The target was a DUF7336 domain-containing protein from a viral metagenome, possibly a single domain of it.

Target sequence: MAMVYLLVTGEYSDYSVKGVCSTKERAEALVKEYCELRVEEMELNGIPCPPKGYHCFCVGMRLSSGVVDYHERCDRGETPEFDVGPNRIVWTGFARDTRHAIKITNEKRIQELARRDLQGADKLEHF

Starting nanobody, numbered sequentially along the chain: EVQLVESGGGLVQAGGSLRLSCVASGITSGLYNVAWYRQPPGNERDWVATIKGSRKHYADSVKGRFTVSRDNAKNTLYLQMNSLEPEDTATYYCWDNRRKIWGQGTLVTVSS

A model of the two together, with the target as the first chain:
Amino acid sequence: MAMVYLLVTGEYSDYSVKGVCSTKERAEALVKEYCELRVEEMELNGIPCPPKGYHCFCVGMRLSSGVVDYHERCDRGETPEFDVGPNRIVWTGFARDTRHAIKITNEKRIQELARRDLQGADKLEHF
Amino acid sequence: EVQLVESGGGLVQAGGSLRLSCVASGITSGLYNVAWYRQPPGNERDWVATIKGSRKHYADSVKGRFTVSRDNAKNTLYLQMNSLEPEDTATYYCWDNRRKIWGQGTLVTVSS
């Protein structure tokens, strides 16, 4: 996959793309000359398209119980992601329908609960 | 050290409005993924609304009545609450998901 190299400043609300380079060497040379720049790598055309018959969904789910506290089809432009909050999760990704999106989100919930149990066991083992 | 401080809670009659604020201090990179939660008396904290970058999401129970917003210049998260119902009575907390910190909470009481 072809890569591009973004020259960026700031973070979050201050984030700004100042330029794009086709080679890593050129991007790194520019960063040496401008103290506020850093390089981010990105695949050219790397934003995924949903498979045929799939749509983007966003599902919020309570971690302890699996109760869905919202779901919607994403209008456009959202990329797949998984957010873990204090007592809930949010999954954004591709699914065939709402039922499928909720099922995927619940699988992620179960994985997160298992991950937390393993972290607890690890702490006990490090006495 | 980053601290979150909520304000704007109080007693309001059903149908009324309130605006909550959450001011962040000690931050260096701003508020990006922040949320409002509420804890009704005798219950666990429930998610209310999230603002992540430019995207906003709301729990079904508040959609159309509550609006979340952010003022980057003031490092402040807001929750505009309209058409308040007694079921909205709770202590409201702001949450910074990146830093995994809570505010101290502000009490909202909605009387019939």
């Amino acid at each position: 996959m072809a890569m591009v190299y973004l020259l960026v400043t700031g973070e979050y609300s201050d984030y700004s793309v100042k330029g794009v380079c086709s080679t890593k060497e050129r991007a790194e040379a520019l960063v040496k000359e401008y103290c506020e720049l850093r390089v981010e790598e990105m695949e050219l055309n790397g934003i995924p398209c949903p498979p045929k018959g799939y749509h983007c969904f966003c599902v919020g789910m309570r971690l302890s119980s699996g109760v869905v506290d919202y779901h919607e089809r994403c209008d456009r432009g959202e990329t797949p992601e998984f957010d873990v909050g204090p007592n809930r999760i949010v999954w954004t990704g591709f699914a065939r329908d709402t039922r499928h999106a909720i099922k995927i989100t619940n699988e992620k919930r179960i994985q997160e609960l298992a991950r937390r149990d393993l972290q607890g066991a690890d702490k006990l083992e490090h006495f | 050290e980053v601290q979150l401080v909520e304000s704007g809670g109080g007693l309001v009659q059903a149908g009324g409005s309130l605006r909550l604020s959450c001011v962040a201090s000690g931050i260096t990179s701003g508020l990006y993924n922040v949320a409002w939660y509420r804890q009704p008396p005798g219950n666990e904290r429930d998610w209310v609304a999230t603002i992540k970058g430019s995207r906003k999401h709301y729990a079904d129970s508040v959609k159309g009545r509550f609006t979340v917003s952010r003022d980057n210049a003031k490092n402040t998260l807001y929750l505009q609450m309209n058409s308040l119902e007694p079921e909205d009575t709770a202590t409201y907390y702001c949450w910074d998901n990146r830093r995994k910190i809570w505010g101290q909470g502000t009490l909202v009481t909605v009387s019939s």

Every structure here is a prediction, and the binding outcomes were computed from those modelled interfaces rather than measured.

The first candidate, Lys100Asn in the binder's CDR3, ranked worse than the starting design. Lys100 had donated a hydrogen bond to the backbone of the target's Val84. With asparagine, the complex could not be modelled with confidence, so there were no reliable new contacts to read. Asparagine can also donate hydrogen bonds, but it is much shorter and may have lacked the reach. The starting design remained the baseline.

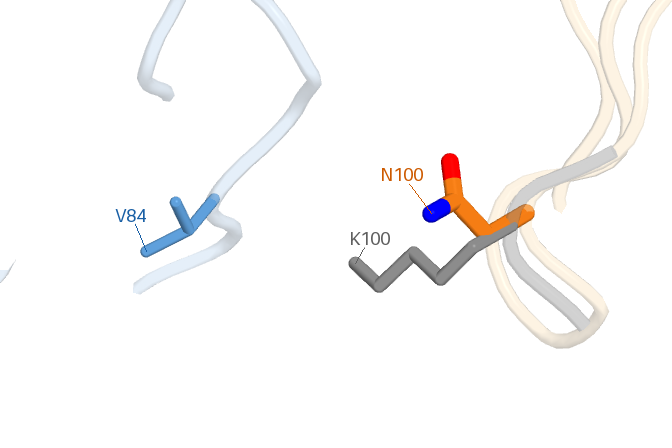
Lys100Asn near the target's Val84, with the old side chain in gray, the new one in orange and target residues in blue. Dashes in these pictures mark polar contacts in a single prediction; only those that persist from model to model count as bonds in the text.

Thr50Val, in CDR2, was predicted to bind more weakly than the baseline. Thr50 had only grazed the target's Arg88, and the valine candidate gave no trustworthy binding arrangement. Valine has almost the same shape as threonine but carries a methyl in place of the hydroxyl. The hydroxyl may have mattered locally, although so faint a contact did not explain the loss. Threonine stayed.

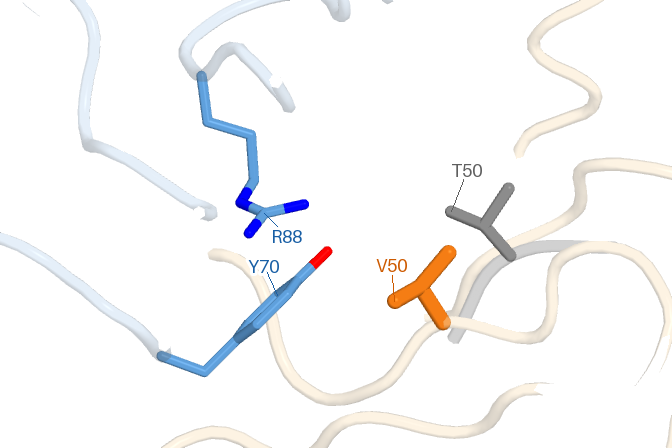
Thr50Val with the target's Tyr70 and Arg88.

His57Gln, also in CDR2, ranked better and became the baseline. His57 had packed against the target's Tyr70 and hydrogen-bonded to both Tyr70 and Glu72. Glutamine kept the packing and gave up those bonds, while over in CDR3 the binder's Asn97 gained a hydrogen bond to the target's Asp83. One reading is that a flexible polar side chain beside Tyr70 let the rest of the interface settle more comfortably than the rigid ring had.

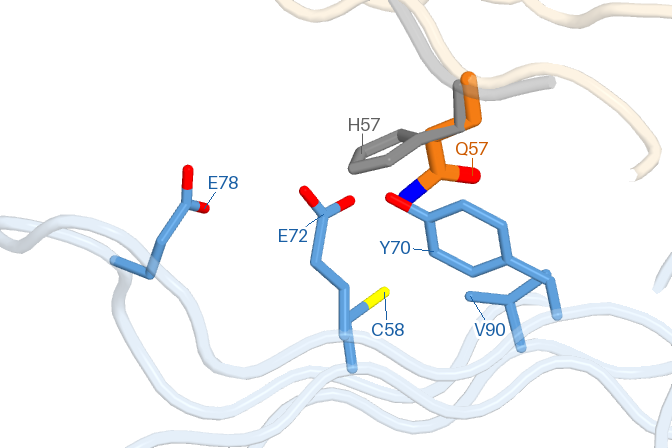
His57Gln among the target's Cys58, Tyr70, Glu72, Glu78 and Val90.

With Lys100Arg, the nanobody was predicted to bind more tightly, and the change was carried forward. Lysine had bonded to the backbone of the target's Val84, whereas arginine engaged the backbone of both Val84 and Gly85, where a strand runs into a loop. Its broad guanidinium group is well suited to spanning neighboring carbonyls. This put a positive charge near the target's Arg116, but the added hydrogen bonding apparently outweighed any repulsion.

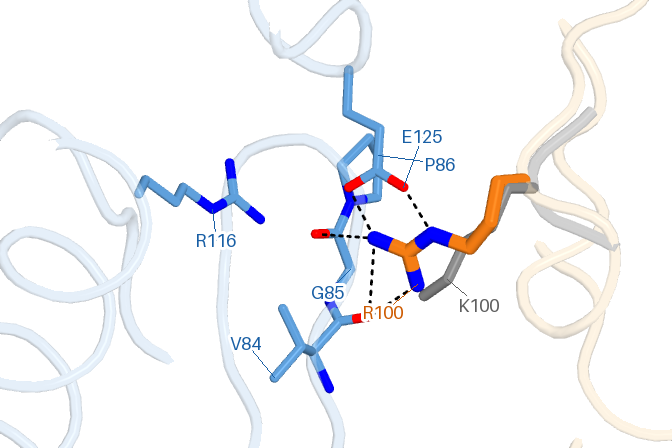
Lys100Arg beside the target's Val84, Gly85, Pro86, Arg116 and Glu125.

Arg55Lys in CDR2 left the ranking about where it was. Arg55 had formed a salt bridge with Glu78, in a loop of the target, and lysine preserved that bridge while also packing against the glutamate. Either long, positive side chain seemed able to serve this acidic partner. With nothing clearly gained, the baseline kept its arginine.

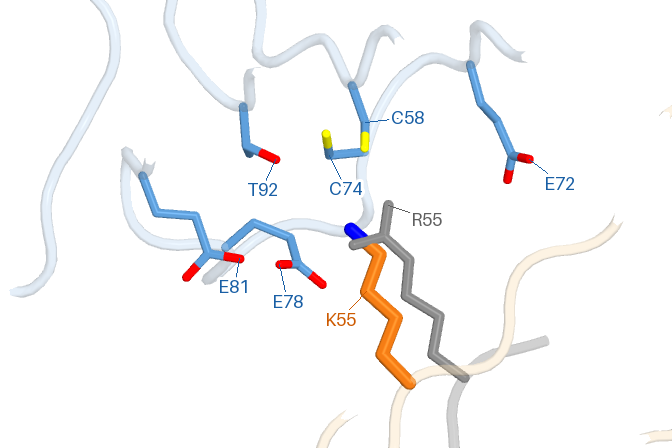
Arg55Lys with nearby target residues, including Glu72, Glu78 and Glu81.

The Arg100Leu candidate ranked worse. Leucine removed the like-charge pairing with the target's Arg116, but it also gave up the hydrogen bonds to the Val84 and Gly85 backbone and found no lasting contact of its own. A new salt bridge from the binder's Arg55 to the target's Glu81 did not make up the difference. Backbone carbonyls call for a donor, which a hydrocarbon side chain cannot supply, and arginine was retained.

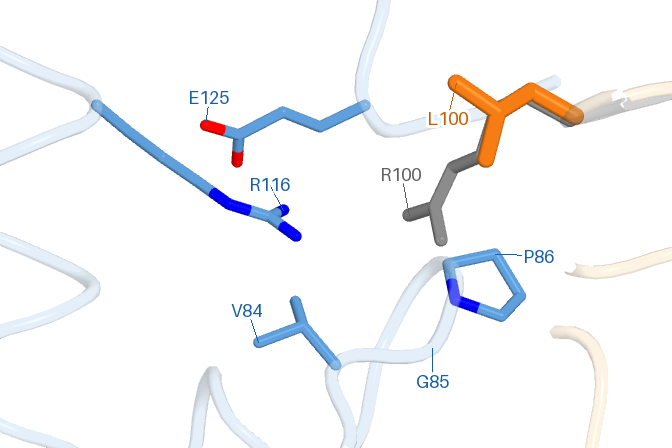
Arg100Leu near the target's Val84, Gly85, Pro86 and Arg116.

Weaker binding was predicted for Arg100Ile, which was also set aside. Where arginine had reached the target backbone at Val84 and Gly85, isoleucine made no persistent contact. Moving the branch point closer to the main chain did not rescue a nonpolar residue here, which suggested that the trouble lay in reach and polarity more than in leucine's particular shape.

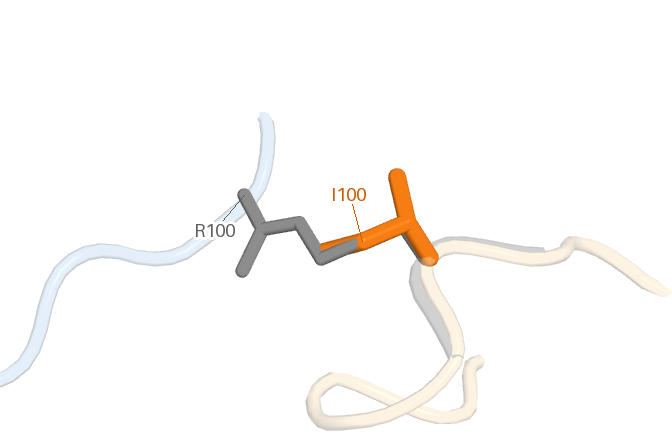
Arg100Ile, with the old binder laid onto the new pose and no target residue close enough to be drawn.

Ala59Pro, in CDR2, ranked better than the baseline and replaced it. Alanine had only brushed the target's Asp69, and proline did the same, so the contacts offered no explanation. Proline restricts the backbone, and it may have steadied the stretch that presents the binder's Gln57 to the target's Tyr70, though that was only an inference. The baseline now carried Gln57, Pro59 and Arg100.

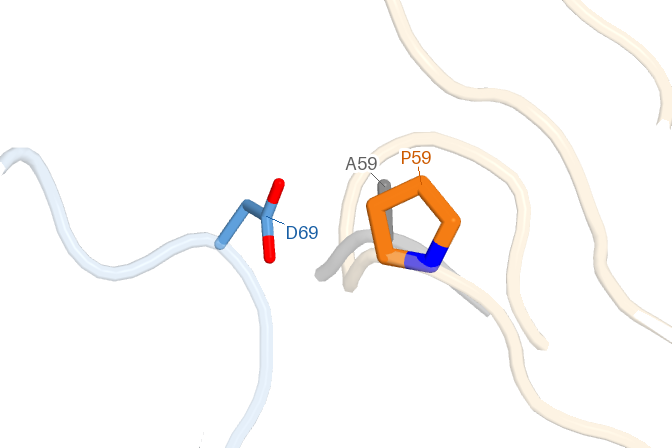
Ala59Pro next to the target's Asp69.

Asn97Trp in CDR3 was predicted to bind far more weakly. In the baseline, Asn97 was by now hydrogen-bonded to the backbone of the target's Val84. Tryptophan traded that bond for packing against Asp83, Val84, Gly85 and Val90, and contacts elsewhere fell away. The binder's Tyr37 came off the target's Arg88, its Arg45 lost a backbone hydrogen bond to Arg62, and its Arg55 no longer packed on Cys58. The bulky indole probably pushed the nanobody out of its seat, gaining local contact at the expense of the wider fit. Asparagine was kept.

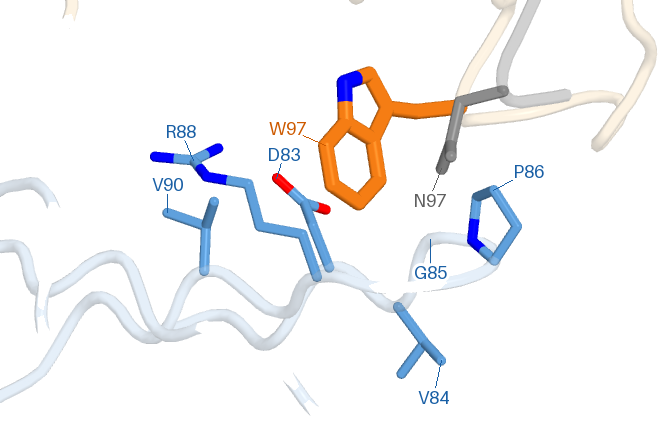
Asn97Trp against the target's Asp83, Val84, Gly85, Pro86, Arg88 and Val90.

Predicted binding was essentially unchanged by Arg99Lys, in the same loop. Neither arginine nor lysine held a consistent contact with the target. Although it sat directly beside the binder's Arg100, this side chain seemed to contribute little to the interface, and the swap preserved its charge in any case. The baseline stood.

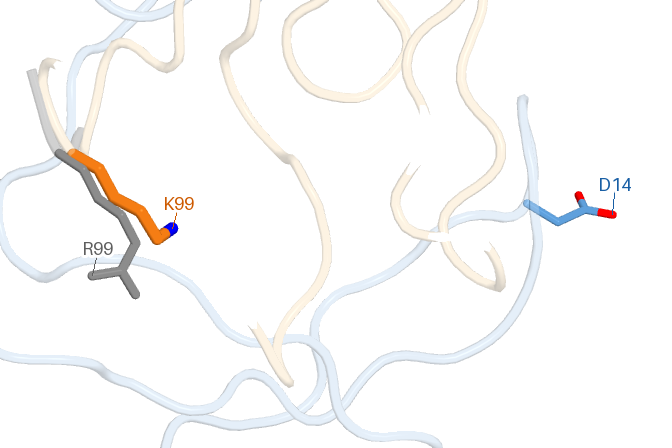
Arg99Lys with the target's Asp14.

Ser29Pro, in CDR1, ranked about level with the baseline and was not adopted. The serine had no stable contact with the target, and the proline acquired none. Any stiffening of this loop brought no evident benefit, perhaps because this part of it had no interaction to support.

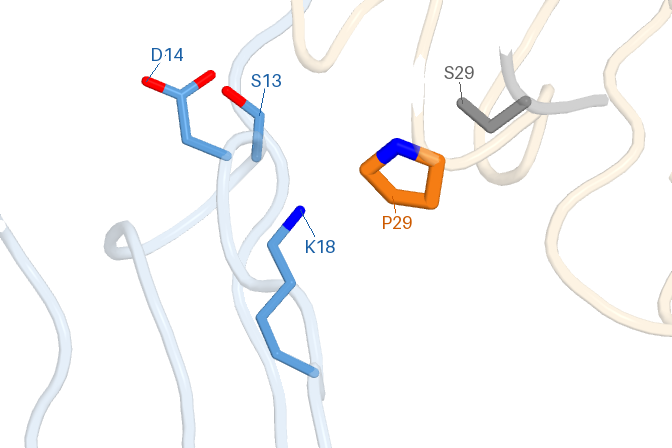
Ser29Pro with the target's Ser13, Asp14 and Lys18.

The CDR3 change Arg98Lys made no appreciable difference to the ranking. Arg98 had packed against the target's Asp14 and formed a salt bridge with it, and lysine maintained neither interaction. Meanwhile the binder's Arg55 gained a salt bridge to the target's Glu72 and lost its packing on Cys58. Either the Asp14 bridge was worth little or these shifts offset one another, and the candidate could not distinguish the two. Arg98 remained.

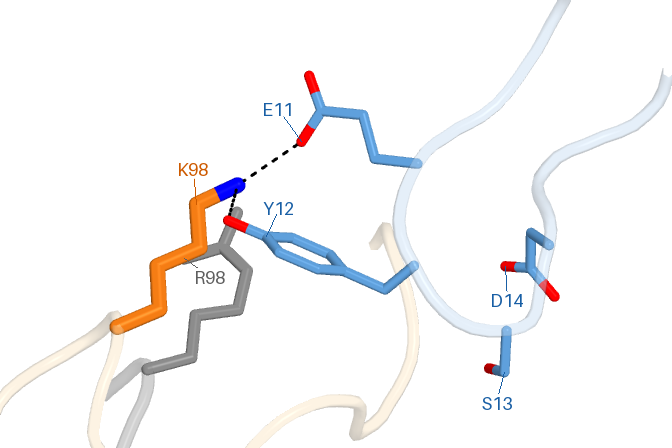
Arg98Lys near the target's Glu11, Tyr12, Ser13 and Asp14.

Tyr58Phe in CDR2 was predicted to bind about as tightly as the baseline. Both aromatic residues made only glancing contact with the target's Tyr70. The change kept the ring and removed a hydroxyl that had no hydrogen bond across the interface, which fitted the neutral result. Tyrosine was left in place.

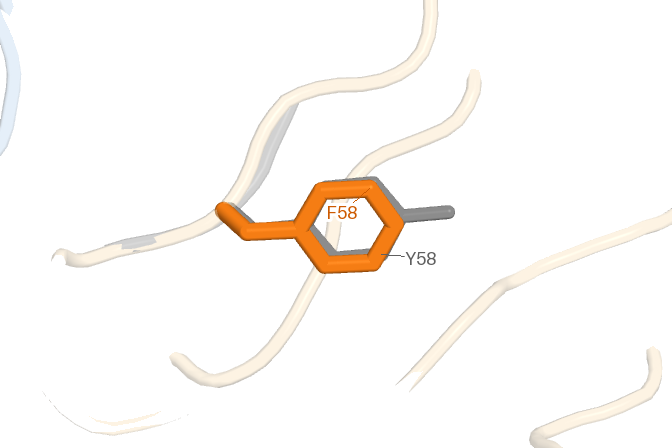
Tyr58Phe, with no target residue close enough to be drawn.

Gln57Ile ranked worse and was dropped. Isoleucine packed against the target's Tyr70 just as glutamine had, so the contacts alone did not account for the difference. A stiff, branched, nonpolar side chain may have suited this spot, with the target's Glu72 nearby, less well than a flexible amide. Greater hydrophobicity beside an aromatic ring was not enough to improve the prediction.

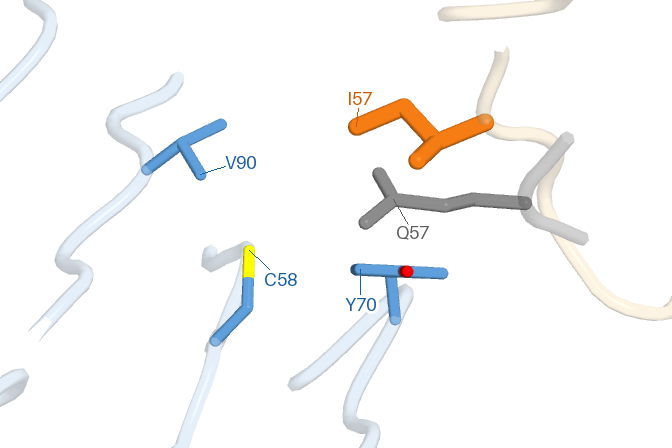
Gln57Ile with the target's Cys58, Tyr70 and Val90.

Arg100Ile came up again on the baseline that now included Pro59, and it was predicted to bind more weakly. As before, the hydrogen bonds to the target's Val84 and Gly85 backbone disappeared, and isoleucine put no steady contact in their place. Whatever the proline contributed, it had not made Arg100 dispensable, and the baseline was unchanged.

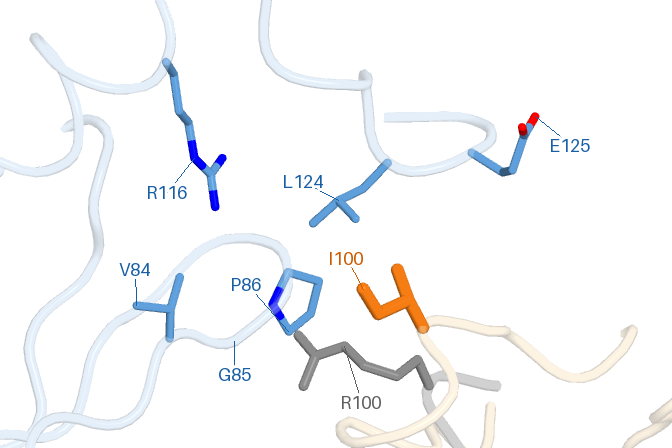
Arg100Ile with surrounding target residues, including Val84, Gly85, Pro86 and Arg116.

The Arg100Val candidate ranked worse than the baseline. Valine, shorter still, had no sustained contact with the target and could not replace arginine's bonds to the Val84 and Gly85 backbone. Taken with asparagine, leucine and isoleucine, it suggested that this position needed length and hydrogen-bond donors together. Lysine had offered both, and arginine, which stayed, offered them more fully.

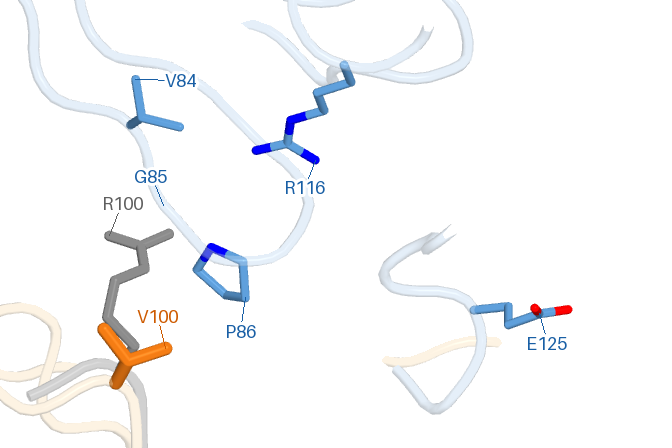
Arg100Val near the target's Val84, Gly85, Pro86 and Arg116.

Gln57His, which restored the starting residue, was predicted to bind more weakly and was not kept. Histidine retained the packing on the target's Tyr70 and regained a hydrogen bond to it, but the binder's Arg55 lost its packing against the target's Cys58. Glutamine had thus outranked histidine in both backgrounds, despite histidine's extra hydrogen bonding. The ring may have satisfied its immediate neighbor while compromising the fit around it.

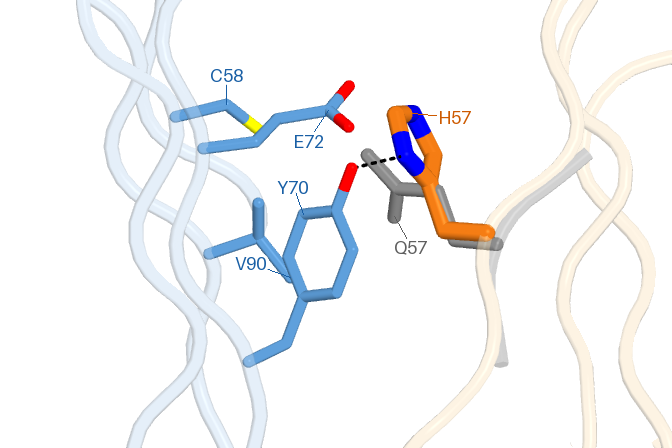
Gln57His among the target's Cys58, Tyr70, Glu72 and Val90.

The best design overall carried His57Gln, Ala59Pro and Lys100Arg. It ranked far better than the starting nanobody, and its interface was predicted with confidence.

Final sequence: EVQLVESGGGLVQAGGSLRLSCVASGITSGLYNVAWYRQPPGNERDWVATIKGSRKQYPDSVKGRFTVSRDNAKNTLYLQMNSLEPEDTATYYCWDNRRRIWGQGTLVTVSS

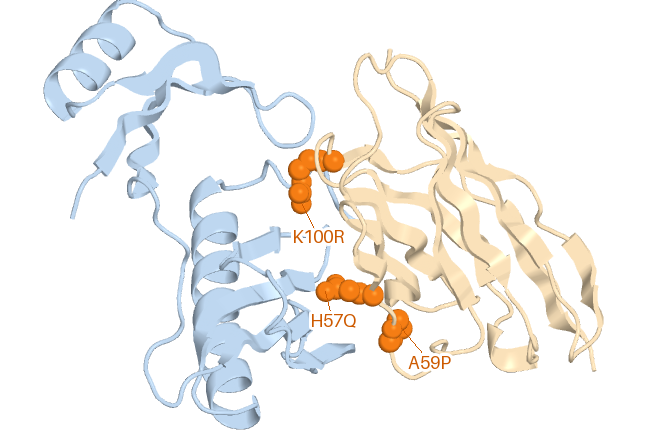
The whole final complex, with the target in pale blue, the binder in pale orange and the side chains that differ from the start as orange spheres.

Against this target, the predictions favored a binder that offered hydrogen-bond donors to the backbone of Val84 and Gly85. That meant a long donor at binder position 100, preferably arginine even with the target's Arg116 nearby, and a compact polar asparagine at 97. In CDR2 they favored glutamine at 57 against the target's Tyr70, proline at 59 and threonine over valine at 50. Arginine and lysine served equally at 55, opposite the target's Glu78.

The rest of the modelled interface was never varied, so its importance could only be inferred. The binder's Tyr37, Trp95 and Trp102 packed around the target's Pro86, while Tyr37 and Trp47 met Arg88, and Trp47 also lay on Asp69 and Tyr70. The binder's acidic Glu44 and Asp46 paired with the target's Arg62, and its Arg45 made backbone hydrogen bonds with Arg62 and Asn87. Its Lys52 paired with Glu81 and Asp83, and its Asn33 bonded to Asp83.

The predictions argued against short or nonpolar side chains at binder position 100, histidine or isoleucine at 57 and, above all, the bulk of tryptophan at 97. They were indifferent to the changes tried at 29, 58, 98 and 99, and they did not reliably reward extra local contacts when the surrounding fit suffered.